# Shaping a minibinder against mimivirus protein R740

The target is the uncharacterized protein R740 from Acanthamoeba polyphaga mimivirus.

Target sequence: MDKRPEETSVIPESLKYAGPMSRLARAFSGFRMASYASDVGEATRGTFPNQFVHSMYAVTISYIFVDLYFRYKDNKHLSNNKQCDSKMTEFQKYMGYHTLWHAQASLFFPTITIHSIVSSTKEFTANINWLNPKVKKFAPVCLSLALIPCLIKPIDDLADKIMDYSYCKLTCYQPHDKHHTESAHEN

Starting binder sequence: PPPLGRRGRRELRRAERRLRRELRKLKEFLLPILHRTFTQIMEYHIARIIDLRFNPGGMSDDEVIREFQIVMFKMFDTFLIYLILFFFIFMLA

In silico complex, binder last:
């Protein structure tokens, strides 16, 4: 007699491929701090080889891609919903929101901010004649690295505000999750 | 206050050179310790990841994912702190 043990399981497709890489990939997609690898790379530009800097950006881009991939797979059910706009589904709005948010908060604003910090620190220390050359060389790097944890929340909040004033108004989209405060901890 | 004379400037430069030598000695003492402790901590976390990969025990998938993220946070924090310490030590000497 053939047995069908369970139909009560609501197991996501990714768990059916429950090779250990699927769980590791899901953990990585929720690891928001991976997006700041590019900040470490940019802060050390000029001190470390370009290969290191490129590798750190590759980590950030890989995080963004994996996060968007799992959002694509997990939220396809939204393609049957339309609100405010018969032309765009909620799935299209959802994917557009998170793509643009990552472009701002994971790449654009951190890169500009770290570059500005490095440039400002170099200019400030160049005016101090009693500092030795090693302090002038490494102080921008050390300061930039130490400021990375402090920059996470302001940059994410800025990206959220920009998305609220532009994308969400134009597309009539209400985000039900946000990246920096609503990670796996919230649910 | 009056400017330092020629003798005062020479004494200041000698004190500065003595300080640099002592900081270089401190750097040469600290760098092996920094490298060893970083390596030991990262090896521990890597072993934890491997253990979670192959021996999750009775943990649910959500618990395994959470433990991976905790280890990833600890590794990132360790990497960043040690990188800052590395550059700070090179700034001193």
């Amino acid at each position: 007699m053939d047995k069908r043990p369970e139909e009560t399981s609501v197991i996501p497709e990714s768990l059916k491929y429950a090779g250990p890489m699927s769980r590791l990939a899901r953990a990585f997609s929720g690891f928001r701090m991976a997006s700041y690898a590019s900040d470490v790379g940019e802060a050390t530009r000029g001190t470390f080889p370009n290969q290191f800097v490129h590798s750190m950006y590759a980590v950030t881009i890989s995080y963004i891609f994996v996060d968007l991939y799992f959002r694509y797979k997990d939220n396809k059910h939204l393609s049957n919903n339309k609100q405010c706009d018969s032309k765009m589904t909620e799935f299209q709005k959802y994917m557009g929101y998170h793509t643009l948010w990552h472009a701002q908060a994971s790449l654009f604003f951190p890169t500009i901010t770290i570059h500005s910090i490095v440039s400002s620190t170099k200019e400030f220390t160049a005016n101090i004649n009693w500092l030795n050359p090693k302090v002038k060389k490494f102080a921008p790097v050390c300061l930039s690295l130490a400021l990375i944890p402090c920059l996470i929340k302001p940059i994410d909040d800025l990206a959220d505000k920009i998305m609220d004033y532009s994308y969400c108004k134009l597309t009539c989209y209400q985000p039900h999750d946000k990246h920096h405060t609503e990670s796996a901890h919230e649910n | 206050p009056p400017p330092l004379g020629r003798r005062g400037r020479r004494e200041l430069r000698r004190a500065e050179r003595r300080l640099r030598r002592e900081l270089r000695k401190l750097k040469e003492f600290l760098l092996p310790i920094l490298h060893r402790t970083f390596t030991q901590i990262m090896e521990y976390h890597i072993a934890r990841i491997i253990d979670l990969r192959f021996n999750p025990g009775g943990m649910s998938d959500d618990e395994v994912i959470r433990e991976f993220q905790i280890v990833m946070f600890k590794m990132f924090d360790t990497f960043l702190i040690y990188l800052i310490l590395f550059f700070f030590i090179f700034m001193l000497a």

Every structure and binding effect here is a computational prediction, with no experimental measurement behind it.

## Along the binder's second helix

The first variant puts arginine in place of Asp61, a binder residue that forms a salt bridge with the target's Arg23. Under this mutation, the interface is predicted to become far weaker. No reliable bound arrangement emerges, plausibly because an attraction has become a repulsion between positive charges. The starting binder remains the parent sequence.

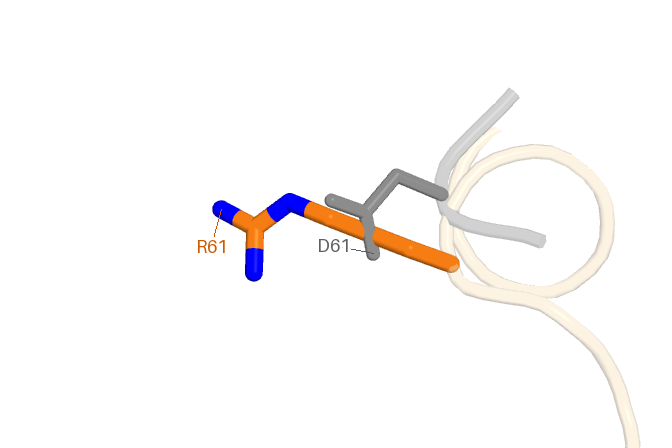
Arginine (orange) in place of Asp61 (gray), with the old binder overlaid on the new pose and no target residue (otherwise blue) near enough to draw. Here and below, any dashes link polar atoms that lie close in one sampled model; the discussion ignores those that don't recur across predictions.

Next come phenylalanine in place of Met72 and glutamate in place of Phe90. The methionine rests against the target's Ala27, Phe28 and Phe31, and the original phenylalanine against target Phe138. The pair is expected to weaken binding greatly and is dropped. The binder cannot be placed with confidence, so contacts do not reveal which mutation is responsible.

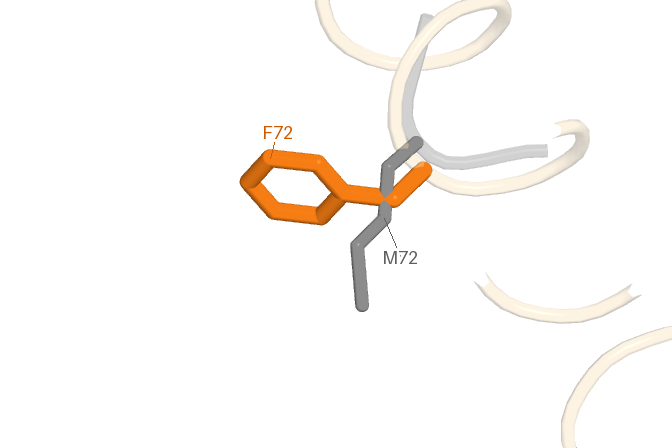
Phenylalanine in place of Met72, with the old binder overlaid on the new pose and no target residue nearby.

Alanine in place of Phe87 removes a ring that touches the target's Thr44, Thr47, Phe48, Phe138, Val141 and Leu145. This variant shows improved predicted binding and becomes the parent sequence. The alanine only grazes target Phe138, Val141 and Cys142, while binder Phe79 gains contact with target Met56. The ring may have been too bulky to let the helix settle.

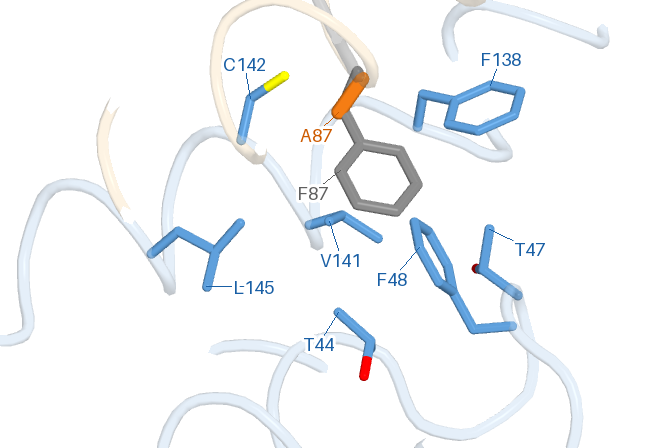
Alanine in place of Phe87, with target residues including Phe48, Phe138, Val141 and Cys142.

Another variant combines glutamine in place of Lys27 with isoleucine in place of Gln69. The lysine, on the binder's first helix, lies near the target's like-charged Lys134, while binder Gln69 hydrogen-bonds to the backbone of target Ala27. The computed effect on binding is a large reduction, so neither is kept. The bound geometry is uncertain. Isoleucine's inability to make that hydrogen bond may matter, but neither mutation is tested alone.

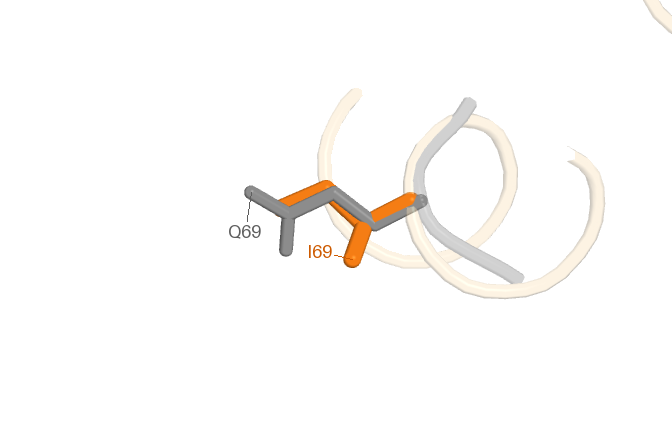
Isoleucine in place of Gln69, with the old binder overlaid on the new pose and no target residue within drawing range.

## Near the target's Pro20 and Cys142

Leucine in place of Arg53 changes a first-helix residue that leans on the target's Pro20. With this mutation, the modelled interface becomes stronger, and the leucine is carried forward. It reaches target Met21 and Leu24 as well as Pro20, a nonpolar patch that probably suits a hydrocarbon side chain better than a charged one.

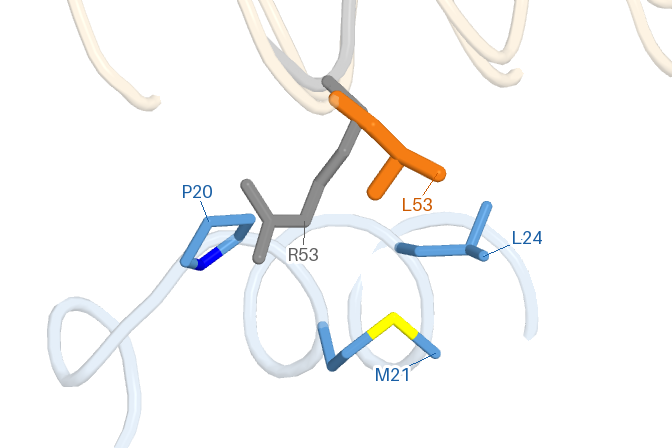
Leucine in place of Arg53, beside target Pro20, Met21 and Leu24.

Methionine in place of Phe88 alters a contact with the target's Cys142. It is expected to leave binding about as it is, and the parent sequence stands. Methionine meets the same cysteine, suggesting that this contact does not need a ring.

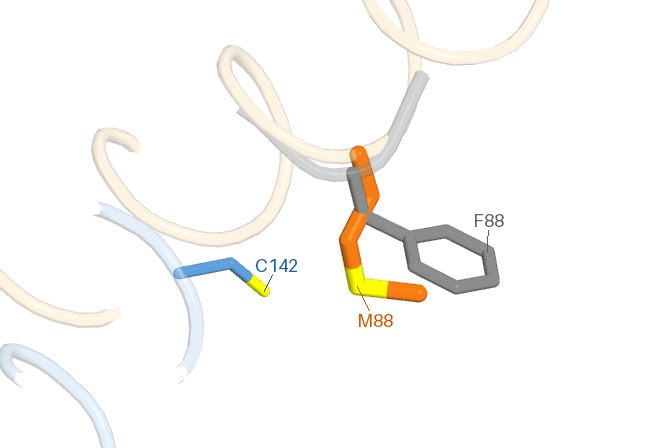
Methionine in place of Phe88, beside target Cys142.

## The middle of the interface and its flank

Valine in place of Phe68 comes with tryptophan in place of Phe76. In the parent sequence, the first ring touches the target's Arg23, Leu24 and Ala27, and the second its Phe31 and Met33. The variant shows slightly improved predicted binding, and both mutations are kept. Valine retains only target Ala27, while tryptophan adds target Tyr36, Ala37 and Val40. Either reduced crowding or broader coverage could explain the gain.

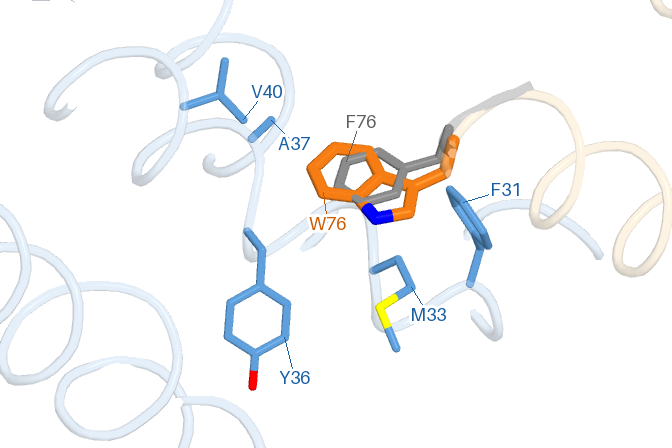
Tryptophan in place of Phe76, with target Phe31, Met33, Tyr36, Ala37 and Val40.

The next pair is leucine in place of Met72, which touches target Ala27, Phe28 and Phe31, and tryptophan in place of Leu80, which touches target Leu145 and Pro149. Against the parent sequence, the predicted effect is probably a reduction in binding, and both are set aside. Tryptophan adds target Ala146 and a hydrogen bond to the backbone of target Leu145, but leucine keeps only target Phe31. That loss may outweigh the gains.

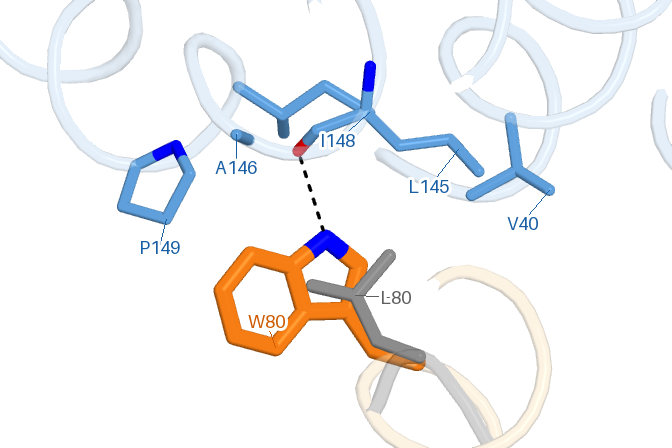
Tryptophan in place of Leu80, with target residues including Leu145, Ala146 and Pro149.

Methionine in place of Leu80 changes that same neighbour of target Leu145 and Pro149 on its own. The modelled interface becomes neither clearly stronger nor weaker, so leucine stays. Methionine touches target Val40 instead, apparently trading one nonpolar surface for another.

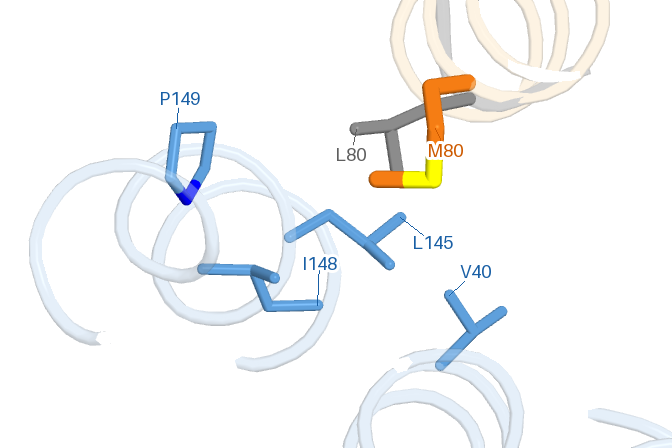
Methionine in place of Leu80, with target Val40, Leu145, Ile148 and Pro149.

Tryptophan in place of Leu53 is paired with leucine in place of Met72. Binder Leu53 currently touches target Arg23 and Leu24, while the methionine spans target Ala27, Phe28 and Phe31. The combination is expected to weaken binding and is not kept. Tryptophan contacts target Pro20, Met21 and Leu24, but binder Val64 and Ile65 lose target Arg23, and the new leucine again reaches only target Phe31. Either mutation could be the cause.

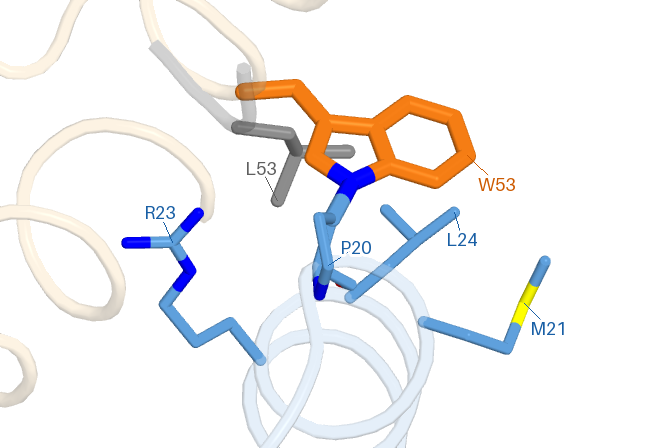
Tryptophan in place of Leu53, with target Pro20, Met21, Arg23 and Leu24.

Lysine in place of Phe73 replaces a ring lying against the target's Phe31 and Met33. This variant shows essentially unchanged predicted binding, and the parent sequence stands. Lysine still touches target Met33, perhaps using its carbon chain while its charge stays in water.

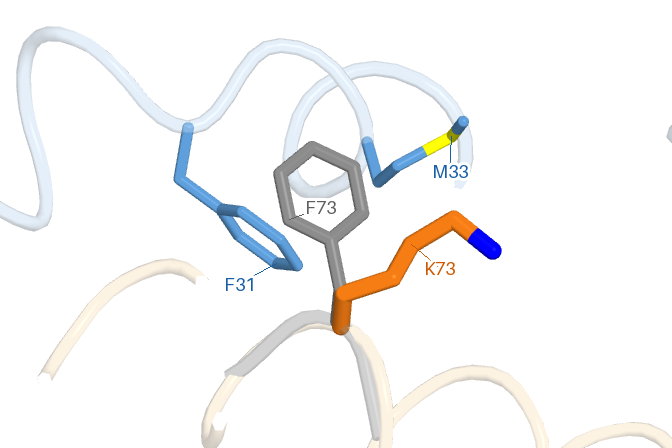
Lysine in place of Phe73, near target Phe31 and Met33.

## The two ends of the interface

Isoleucine in place of Phe88 revisits a side chain that now only brushes the target's Cys142. The computed effect on binding is roughly neutral, so phenylalanine stays. Isoleucine's contact is just as faint, which fits a peripheral position that tolerates several nonpolar residues.

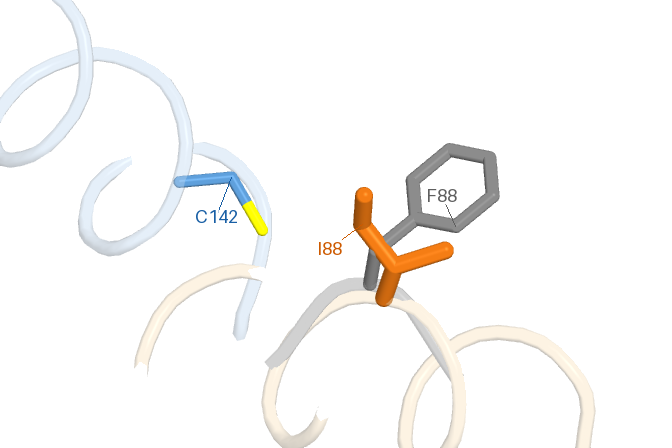
Isoleucine in place of Phe88, near target Cys142.

Tyrosine in place of Val64 enlarges a side chain that sits against the target's Arg23. Under this mutation, the interface is predicted to weaken, and valine is retained. Tyrosine still touches the arginine, but binder Asp61 loses its salt bridge to it, and binder Leu53 and Ile65 lose their packing against it. The large ring seems to disrupt the whole cluster.

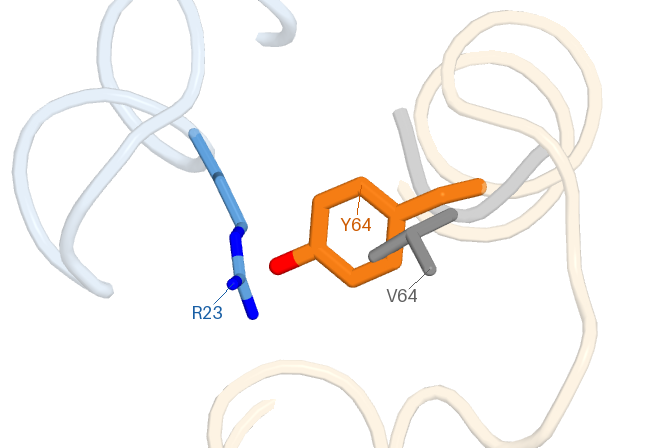
Tyrosine in place of Val64, beside target Arg23.

At the opposite end, valine in place of Met91 shortens a side chain that reaches the target's Val135, Phe138, Ala139 and Cys142. The mutation is expected to weaken binding and is dropped. Valine keeps only target Val135 and Phe138, and is probably too short to fill the site.

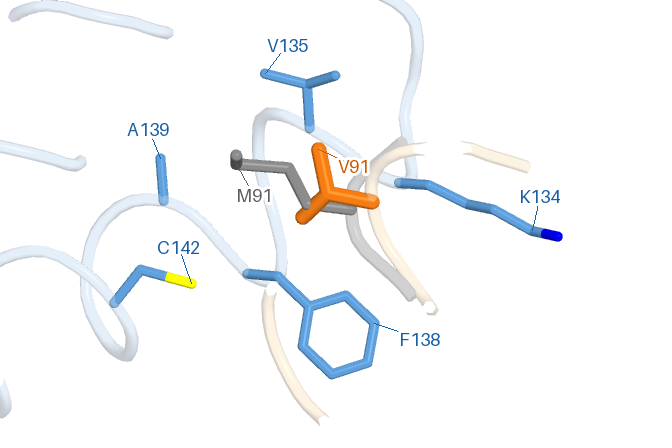
Valine in place of Met91, with target Lys134, Val135, Phe138, Ala139 and Cys142.

## Facing the target's aromatic rings

Glutamate in place of Phe90 now appears alone, replacing a ring that touches the target's Phe138. The variant shows slightly improved predicted binding and becomes the parent sequence. Glutamate keeps that contact and forms a salt bridge with target Lys134, the likely source of the gain. This casts suspicion on its earlier partner, phenylalanine in place of Met72, although the parent sequence has changed since then.

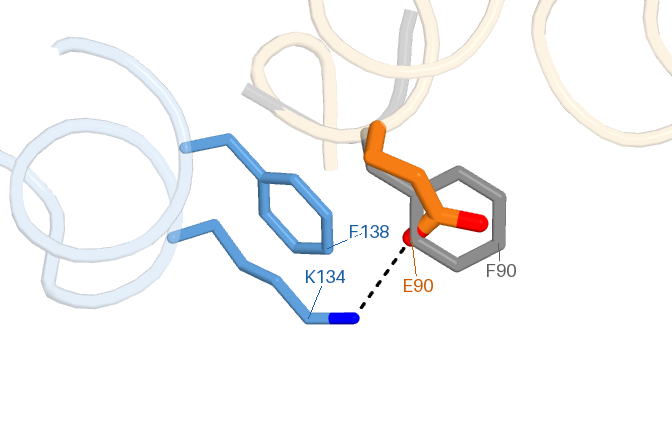
Glutamate in place of Phe90, with target Lys134 and Phe138.

Phenylalanine in place of Trp76 restores the starting residue where tryptophan covers the target's Phe31, Met33, Tyr36, Ala37 and Val40. Judged against the parent sequence, the predicted effect is about neutral, and tryptophan stays. The smaller ring retains the first three contacts, which appear sufficient. The earlier slight gain may therefore owe more to binder Val68, though that mutation is never tested alone.

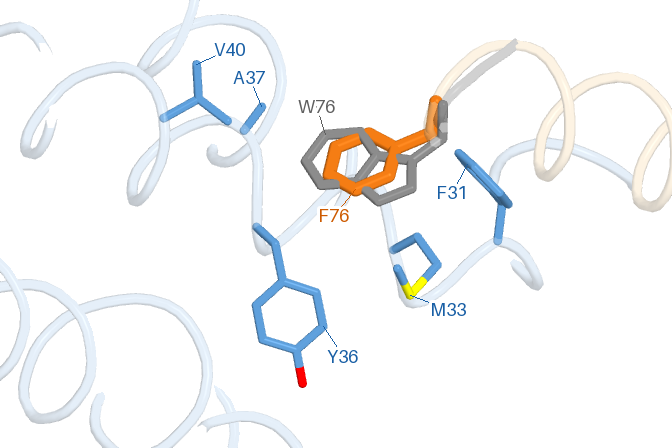
Phenylalanine in place of Trp76, with target Phe31, Met33, Tyr36, Ala37 and Val40.

Histidine in place of Phe86 puts a more polar ring where the binder touches the target's Phe48. The modelled interface stays about as strong, and the mutation is not adopted. Histidine makes no consistent target contact, suggesting that the original one contributes little.

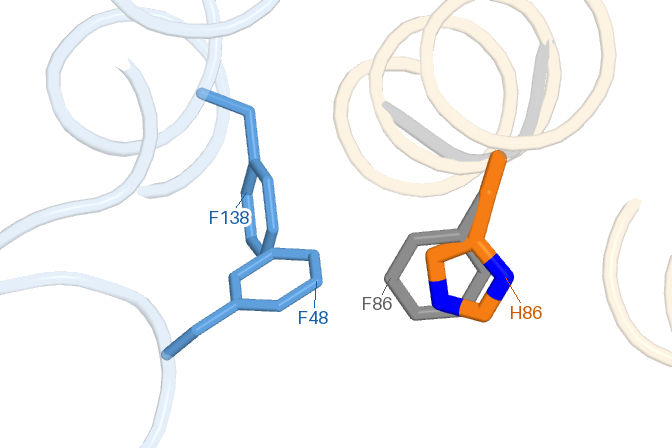
Histidine in place of Phe86, with target Phe48 and Phe138.

## The interface as a whole

The best design carries Leu53, Val68, Trp76, Ala87 and Glu90. It is predicted to bind far better than the start, with moderate confidence in the modelled interface.

Final binder sequence: PPPLGRRGRRELRRAERRLRRELRKLKEFLLPILHRTFTQIMEYHIARIIDLLFNPGGMSDDEVIREVQIVMFKMWDTFLIYLILFAFIEMLA

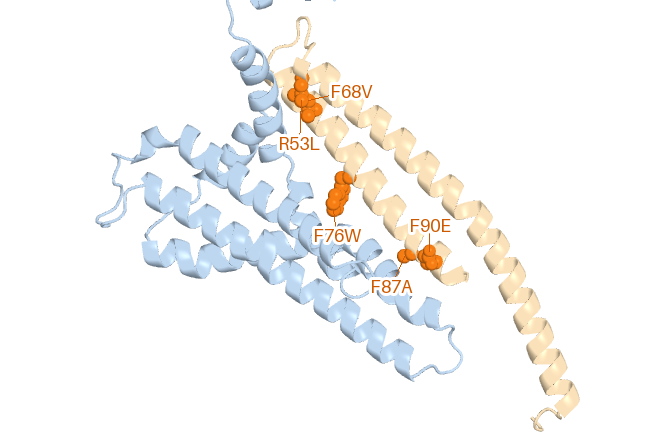
The final complex, with the target pale blue, the binder pale orange and side chains that differ from the start as orange spheres.

The predictions favor a mostly nonpolar helical face with an acidic residue near each end: binder Asp61 for target Arg23 and, more modestly, binder Glu90 for target Lys134. On the binder, they favor leucine at 53, a compact side chain at 64, a small one at 87 and methionine's reach at 91. Binder Gln69 and Met72 look worth preserving, though that evidence comes only from paired mutations.

Binder position 76 accepts either aromatic residue tried, and positions 73, 86 and 88 tolerate change, as does 80 when given methionine. The things to avoid are positive charge at 61, large rings at 64 and 87, and a short side chain at 91.